# Side-chain replacements in a nanobody designed against dihydroneopterin aldolase

Target, dihydroneopterin aldolase from unclassified Nitrosomonadales: MSNYIFLHGLQIKTKIGVPDFEREHYQNLHIDIDIELKKHSPFDSDDIDETLDYAQIEKIIVTIGDNHSYKLLESLGEEIVSTIKRQFAIKAIELKIAKNKILPSTDFVGVILKR

Starting nanobody, numbered sequentially along the chain: DVQLQESGGGSVQAGGSLTLSCTASGLIVSRNAMGWYRQAPGKERELIATITSGGPAFYKDSVQGRFIITRDNTGDNTKSTVTLQMNRLKPEDTAVYYCNTLDTRTQEETWGQGTRVTVSS

Modelled complex:
Amino acid sequence: MSNYIFLHGLQIKTKIGVPDFEREHYQNLHIDIDIELKKHSPFDSDDIDETLDYAQIEKIIVTIGDNHSYKLLESLGEEIVSTIKRQFAIKAIELKIAKNKILPSTDFVGVILKR
Amino acid sequence: DVQLQESGGGSVQAGGSLTLSCTASGLIVSRNAMGWYRQAPGKERELIATITSGGPAFYKDSVQGRFIITRDNTGDNTKSTVTLQMNRLKPEDTAVYYCNTLDTRTQEETWGQGTRVTVSS
């Protein structure tokens, strides 16, 4: 049995894409992240220091989105996931990064990383 | 093969400052995150500061505002040096400090041998 923390509907603005013209302007990315917590604790407590702070997760994602030179969504996602996994003791992450209306017949295209 | 060389440890009075340095070689600079862990006697190793390949830095709350991690990617994209400026040191900061690299693609980690920091009251 596992508990999760999630952030869904996080939007960031970043420059990303393989063709140079895609990186000339900011693009809006839609991010959903689910984090599976490690089951641990010598006692059960209602203490924020004993749980993962979703505000810190948001800060990591926004900061990385503002400060990178990646062309691929996959590369950006790998940095986000590995930074979170290094910073916090978690069991697993599912990260979805999507671009809106890049293809004529598709609302969203993107990547899902499960780590 | 990634190789790490750490330096800068030592003894200092509370309130003082130290700078740790770590040079990593044999890595792909644009793909490696780097960071500092510490292990106090009788405690588990904990991540205290990390710096991504893109440059952003993240800190544990206990060192936020006192410690500064910076990264210099010199040479031919196969070497990176990180520093940890430790200010307003407290006896609680006494630990062995380890440099670490993470290949963000493969998730492979490399660890330094550690450098001891002692903060006396």

All structures and binding outcomes below were predicted by computation, and none was measured.

Step 1. The replacement F58D exchanged an aromatic ring in the binder's CDR2 for a small acid. The starting design could not be placed reliably on the target, so Phe58 had no assignable contacts. With this edit, the binder was predicted to bind less strongly. Its placement also remained uncertain, leaving no structural explanation.

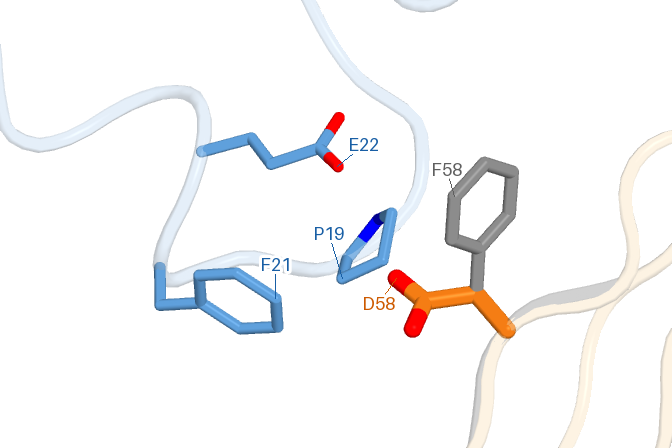
F58D near target Pro19, Phe21 and Glu22, with the old binder laid onto the new pose, the old side chain gray, the new one orange and target residues blue. Throughout, dashed lines are the polar contacts of just the one model drawn; the text counts only contacts that most of the models share.

Step 2. G54N added an amide side chain in CDR2 of the starting design, where Gly54 had no established partners. Against the running best, the variant roughly tied on predicted affinity. The binding mode was still unresolved, and the glycine was kept.

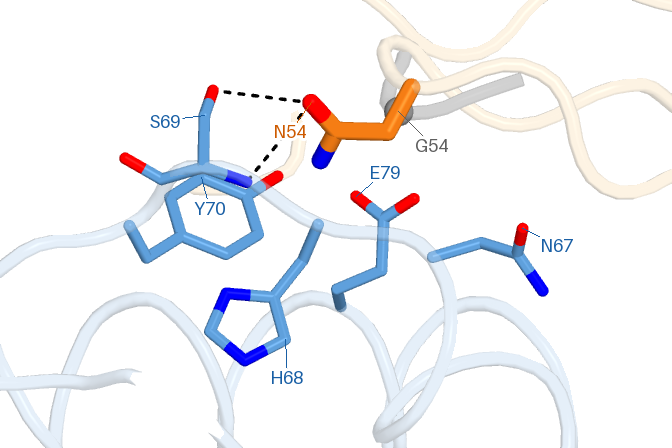
G54N with target Asn67, His68, Ser69, Tyr70 and Glu79.

Step 3. T50S removed a methyl group in CDR2, and L102K introduced a positive charge in CDR3. Neither original residue had defined contacts. For modelled binding to the target, the pair was harmful. No dependable complex emerged, and the loss could not be assigned to either replacement.

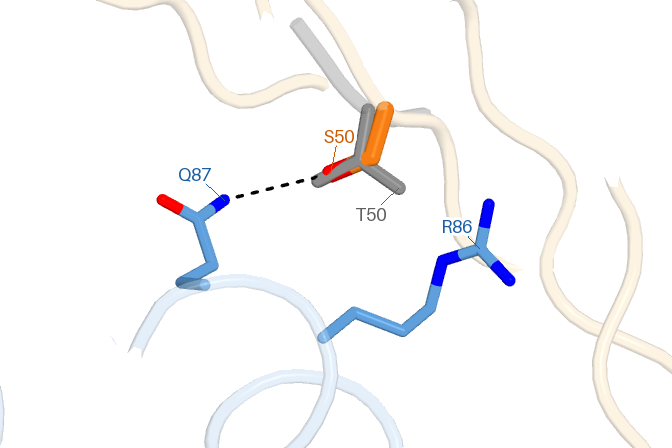
T50S with target Arg86 and Gln87.

Step 4. T104I replaced a CDR3 threonine, whose contacts were likewise unknown, with a larger, nonpolar residue. Our calculations indicated that it favored complex formation, and the variant became the running best. The binder now took up a credible position, with Ile104 against Glu78, Glu79 and Ser82 on a target helix. Although these residues are polar, their methylene groups can support a hydrophobic side chain, which may have anchored the loop.

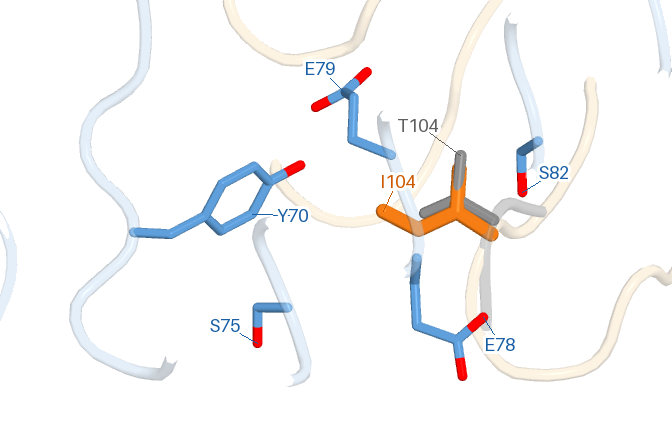
T104I with target Tyr70, Ser75, Glu78, Glu79 and Ser82.

Step 5. P56L and Y59I were made together in CDR2. Binder Pro56 had rested on target Thr63 and Asn67, while Tyr59 had only grazed target Gln87. So edited, the binder was expected to bind far less strongly. It no longer docked in a defined way. Leucine may have fitted poorly where the compact proline ring had sat, but the two effects were not separable.

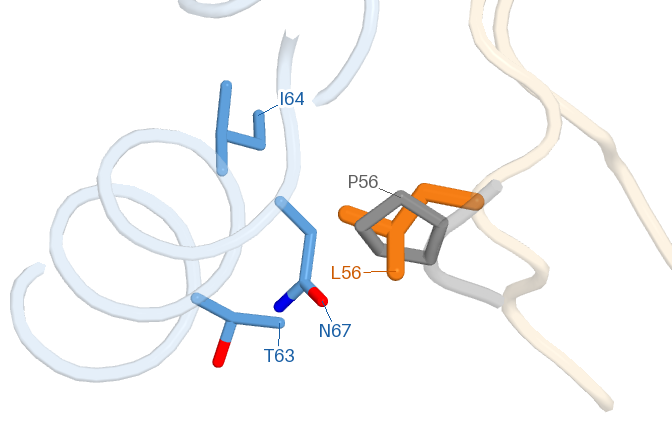
P56L with target Thr63, Ile64 and Asn67.

Step 6. S53K in CDR2 was combined with L102D in CDR3. Binder Ser53 had hydrogen-bonded to target Tyr70 and Glu79, the latter also through its backbone, and Leu102 had lain against target Arg86. The variant lost heavily to the running best on predicted affinity. No reliable placement remained. Each new charge was opposite to that of a nearby target residue, yet this apparently did not make up for the serine's short hydrogen bonds, the leucine's packing, or both.

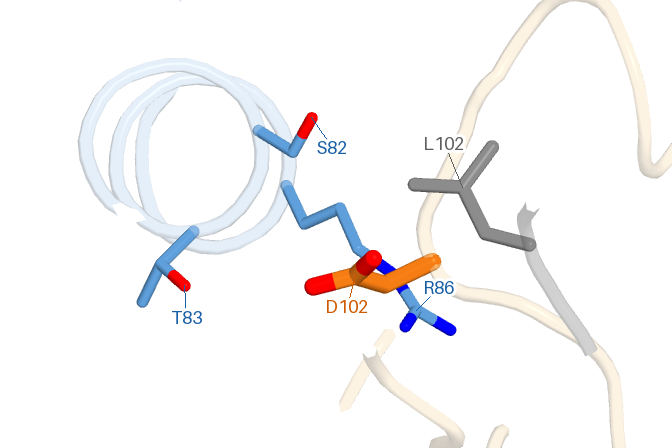
L102D with target Ser82, Thr83 and Arg86, the variant laid onto the earlier design's pose.

Step 7. F58L reduced a CDR2 ring that had covered target Ile60, Thr63, Ile64, Thr83 and Gln87. For computed binding, this replacement was very harmful, and the binder's position became uncertain. Leucine kept the hydrophobic character, so this largely nonpolar helical patch probably needed the size and flat shape of the ring. That reading also fitted the weaker prediction for aspartate in step 1.

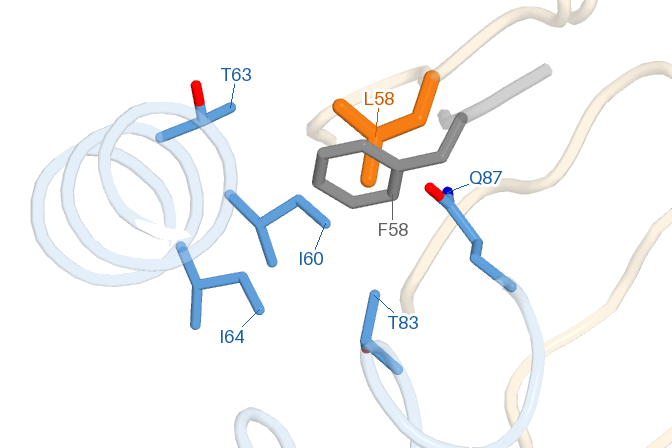
F58L with target Ile60, Thr63, Ile64, Thr83 and Gln87.

Step 8. S53W placed a bulky indole where binder Ser53 had hydrogen-bonded to target Tyr70 and Glu79. Our calculations indicated that it disfavored complex formation. The variant lacked a trustworthy binding mode. Tryptophan presumably crowded a site suited to a small polar residue, as lysine may have done in step 6.

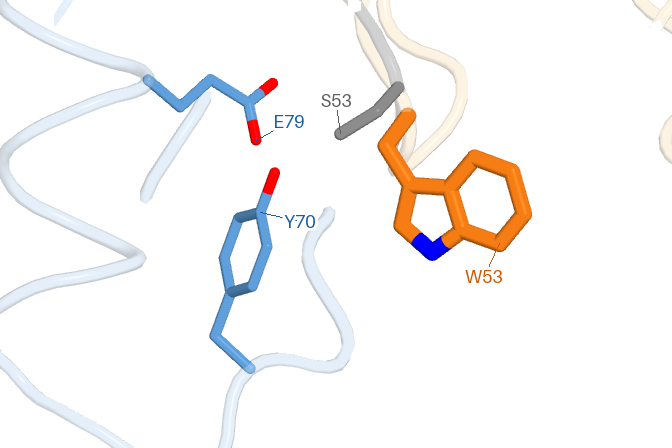
S53W with target Tyr70 and Glu79.

Step 9. G54H and P56N put polar side chains at two CDR2 positions. Binder Gly54 had made marginal contact with target Asn67 and Glu79, and Pro56 had lain on target Thr63 and Asn67. With both edits, the binder was predicted to bind more strongly, and they were carried forward alongside T104I. His54 lay along the target loop from Asn67 to Tyr70, hydrogen-bonding to the side chain and backbone of Ser69 and, through its own backbone, to Asn67. Asn56 kept the proline's contacts and added hydrogen bonds to the side chain and backbone of target Asn67. This network seemed to outweigh the accompanying loss of binder Ser53's hydrogen bonds, though neither replacement could be credited alone.

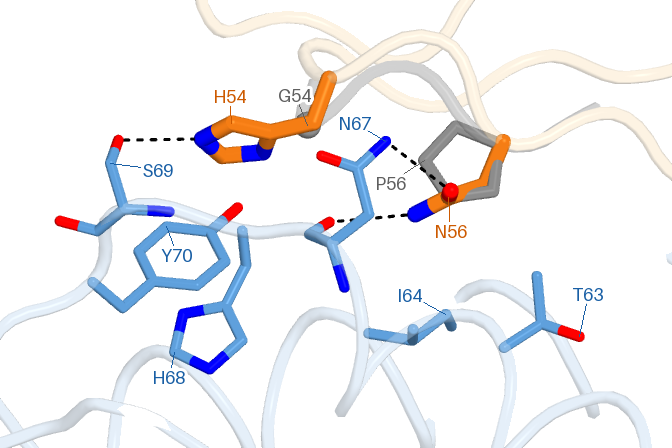
G54H and P56N with target Thr63, Ile64, Asn67, His68, Ser69 and Tyr70.

Step 10. Y59K in CDR2 was paired with N100Y in CDR3. The backbone of binder Tyr59 had hydrogen-bonded to target Gln87, and Asn100 had hydrogen-bonded to target Arg86. Against the running best, the variant lost on predicted affinity. Lys59 made no lasting contact, and Tyr100 leaned on Arg86 without a hydrogen bond. The loss of either polar link could have been responsible.

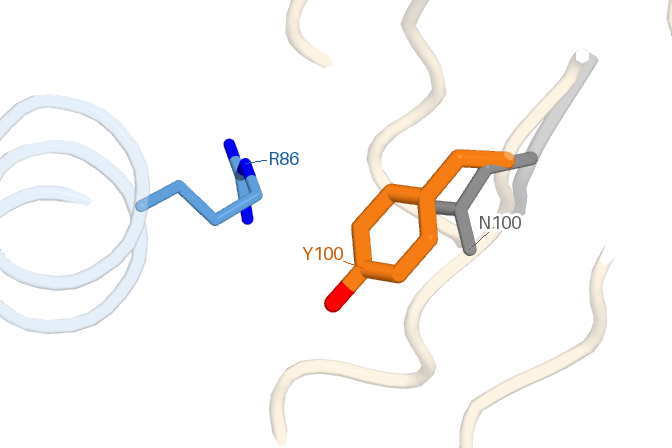
N100Y with target Arg86.

Step 11. H54G and N56L changed the CDR2 residues that had hydrogen-bonded to target Asn67 and Ser69 and also touched Thr63, His68 and Tyr70. For modelled binding, the pair was severely harmful. The complex could no longer be located with confidence. Neither glycine nor leucine offers side-chain hydrogen bonds, so the grip on the target loop was probably lost.

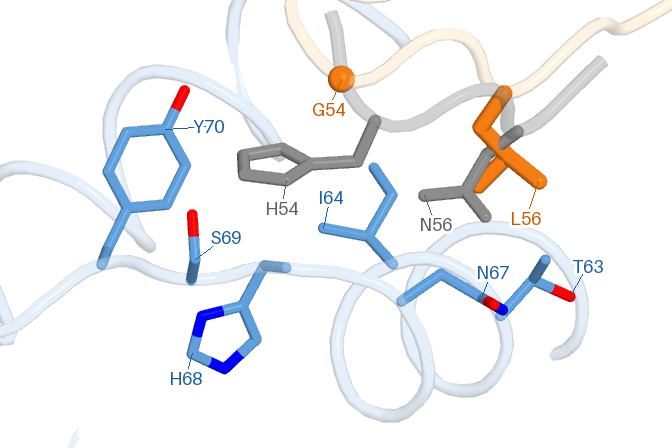
H54G and N56L with target Thr63, Ile64, Asn67, His68, Ser69 and Tyr70.

Step 12. A33L enlarged a CDR1 residue that had only just reached target Arg86. Our calculations indicated that it favored complex formation, and it joined the running best. Leu33 settled against target Ser82 and Arg86, while binder Thr50 gained packing with Arg86 and a hydrogen bond to Gln87. Binder Leu102 drew away from Arg86, and His54 stopped packing against target Ser69 but kept its hydrogen bonds. The leucine likely filled a gap beside the arginine's aliphatic stem.

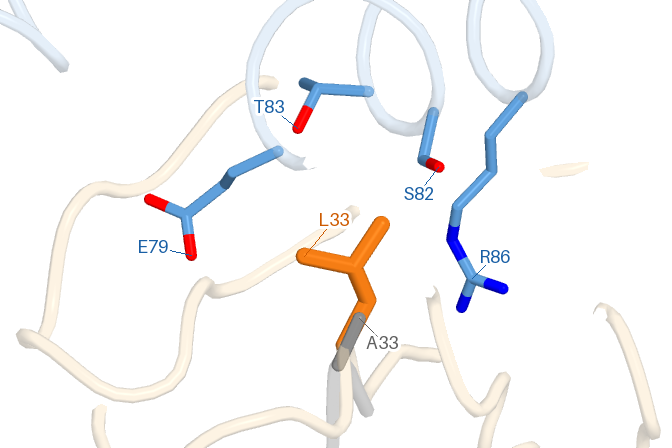
A33L with target Glu79, Ser82, Thr83 and Arg86.

Step 13. S53K and N56I were introduced in CDR2. Binder Ser53 by then only brushed target Tyr70 and Glu79, whereas Asn56 touched target Thr63 and hydrogen-bonded to Asn67. Edited in this way, the binder was expected to bind much less strongly. Lys53 lay against Tyr70, Ile56 still touched Thr63 and Asn67, and binder Leu102 returned to target Arg86. However, the hydrogen bonds from position 56 vanished, as did those from binder His54 to Asn67 and the target Ser69 backbone. Packing apparently could not substitute for this network, although either replacement may have disturbed it.

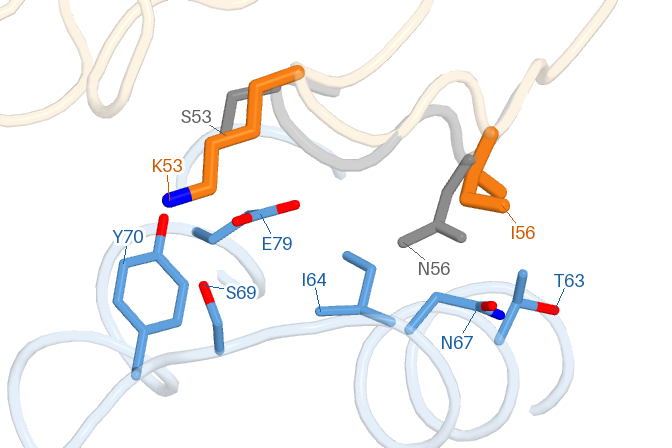
S53K and N56I with target Thr63, Ile64, Asn67, Ser69, Tyr70 and Glu79.

Step 14. T50I in CDR2 accompanied L102M in CDR3. Binder Thr50 had hydrogen-bonded to target Arg86 and Gln87 while resting on Arg86, which Leu102 had touched only lightly. The variant lost to the running best on computed affinity. Both new side chains contacted Arg86, and binder Glu109 formed a salt bridge with it. The threonine's hydrogen bonds were gone, along with one from binder Gln107 to target Ser82, and these losses plausibly outweighed the gains.

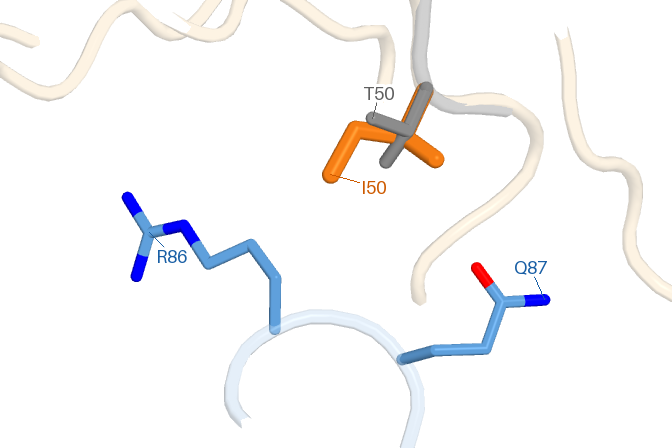
T50I with target Arg86 and Gln87.

Step 15. N32R altered a CDR1 residue with no persistent target contact, and N56P restored proline where the CDR2 asparagine had hydrogen-bonded to target Asn67. For predicted binding, the combination was harmful. Arg32 also stayed clear of the target. Pro56 touched target Thr63 and Asn67 without hydrogen bonds, and the backbone of binder His54 lost its bond to Asn67. These changes pointed to position 56 as the likelier cause, without isolating it.

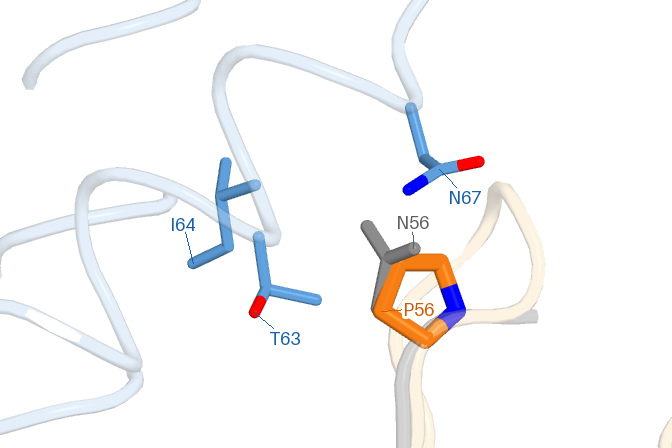
N56P with target Thr63, Ile64 and Asn67.

Step 16. L33G removed the CDR1 side chain that had sat against target Ser82 and Arg86. Our calculations indicated that it strongly disfavored complex formation. Gly33 scarcely reached Arg86, and binder Thr50 lost its hydrogen bond to that residue, although Leu102 moved back against it. With leucine favored over both alanine and glycine, nonpolar bulk at position 33 appeared to support this part of the interface.

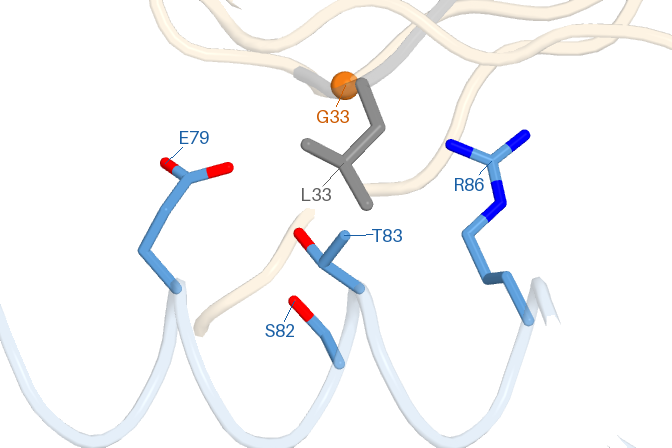
L33G with target Glu79, Ser82, Thr83 and Arg86.

Step 17. S30A in CDR1 was combined with Y59V in CDR2. Binder Ser30 had made only glancing contact with target Tyr70, as had Tyr59 with target Gln87. With these edits, the binder was predicted to bind about as strongly, and the running best was retained. Ala30 still skimmed Tyr70, and Val59 had no consistent partner. Both side chains were probably peripheral, suggesting that the losses in steps 5 and 10 owed more to the other replacements made there.

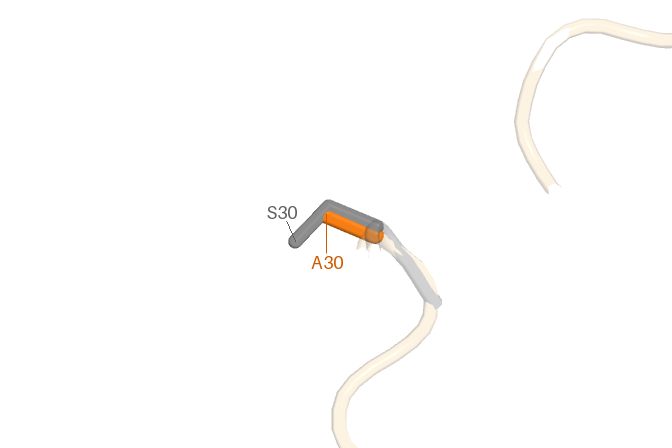
S30A, with no target residue close enough to be drawn.

The best design overall was that of step 12, carrying A33L, G54H, P56N and T104I. It was predicted to bind far better than the starting nanobody, and its interface was modelled with moderate confidence.

Final nanobody: DVQLQESGGGSVQAGGSLTLSCTASGLIVSRNLMGWYRQAPGKERELIATITSHGNAFYKDSVQGRFIITRDNTGDNTKSTVTLQMNRLKPEDTAVYYCNTLDIRTQEETWGQGTRVTVSS

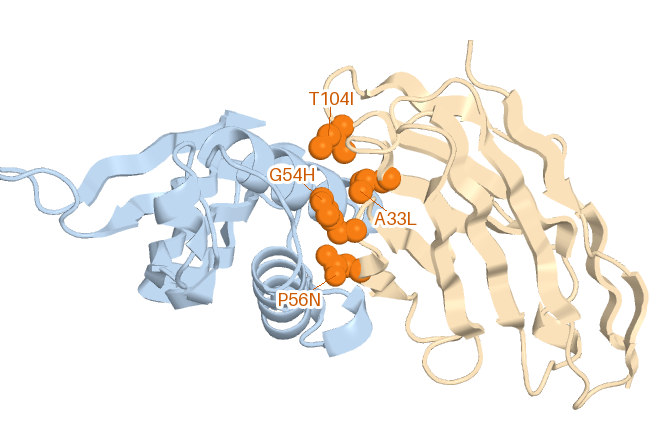
The whole final complex, with the target pale blue, the binder pale orange and side chains that differ from the start shown as orange spheres.

Taken together, the predictions favored nonpolar side chains against the target's helices. These were an aromatic ring at binder position 58 over target Ile60, Thr63, Ile64 and Thr83, leucine at 33 against Ser82 and Arg86, and isoleucine at 104 against Glu78, Glu79 and Ser82. The target loop from Asn67 to Tyr70 was best matched by hydrogen-bonding side chains, with binder His54 and Asn56 favored as a pair.

Small polar residues at binder positions 50 and 100 supplied hydrogen bonds to target Arg86, and Thr50 also bonded to Gln87, though neither position was tested alone. Further modelled support came from binder Leu47 against target Arg86 and Gln87, Thr52 against Glu79, and hydrogen bonds from binder Asp61 to target Gln56 and from Gln107 to Ser82.

The predictions argued against shrinking binder residues 33 or 58 and against a large side chain at 53. On the evidence of paired replacements, they also disfavored charges at 102 and trading the hydrogen bonds at 50, 56 or 100 for packing alone.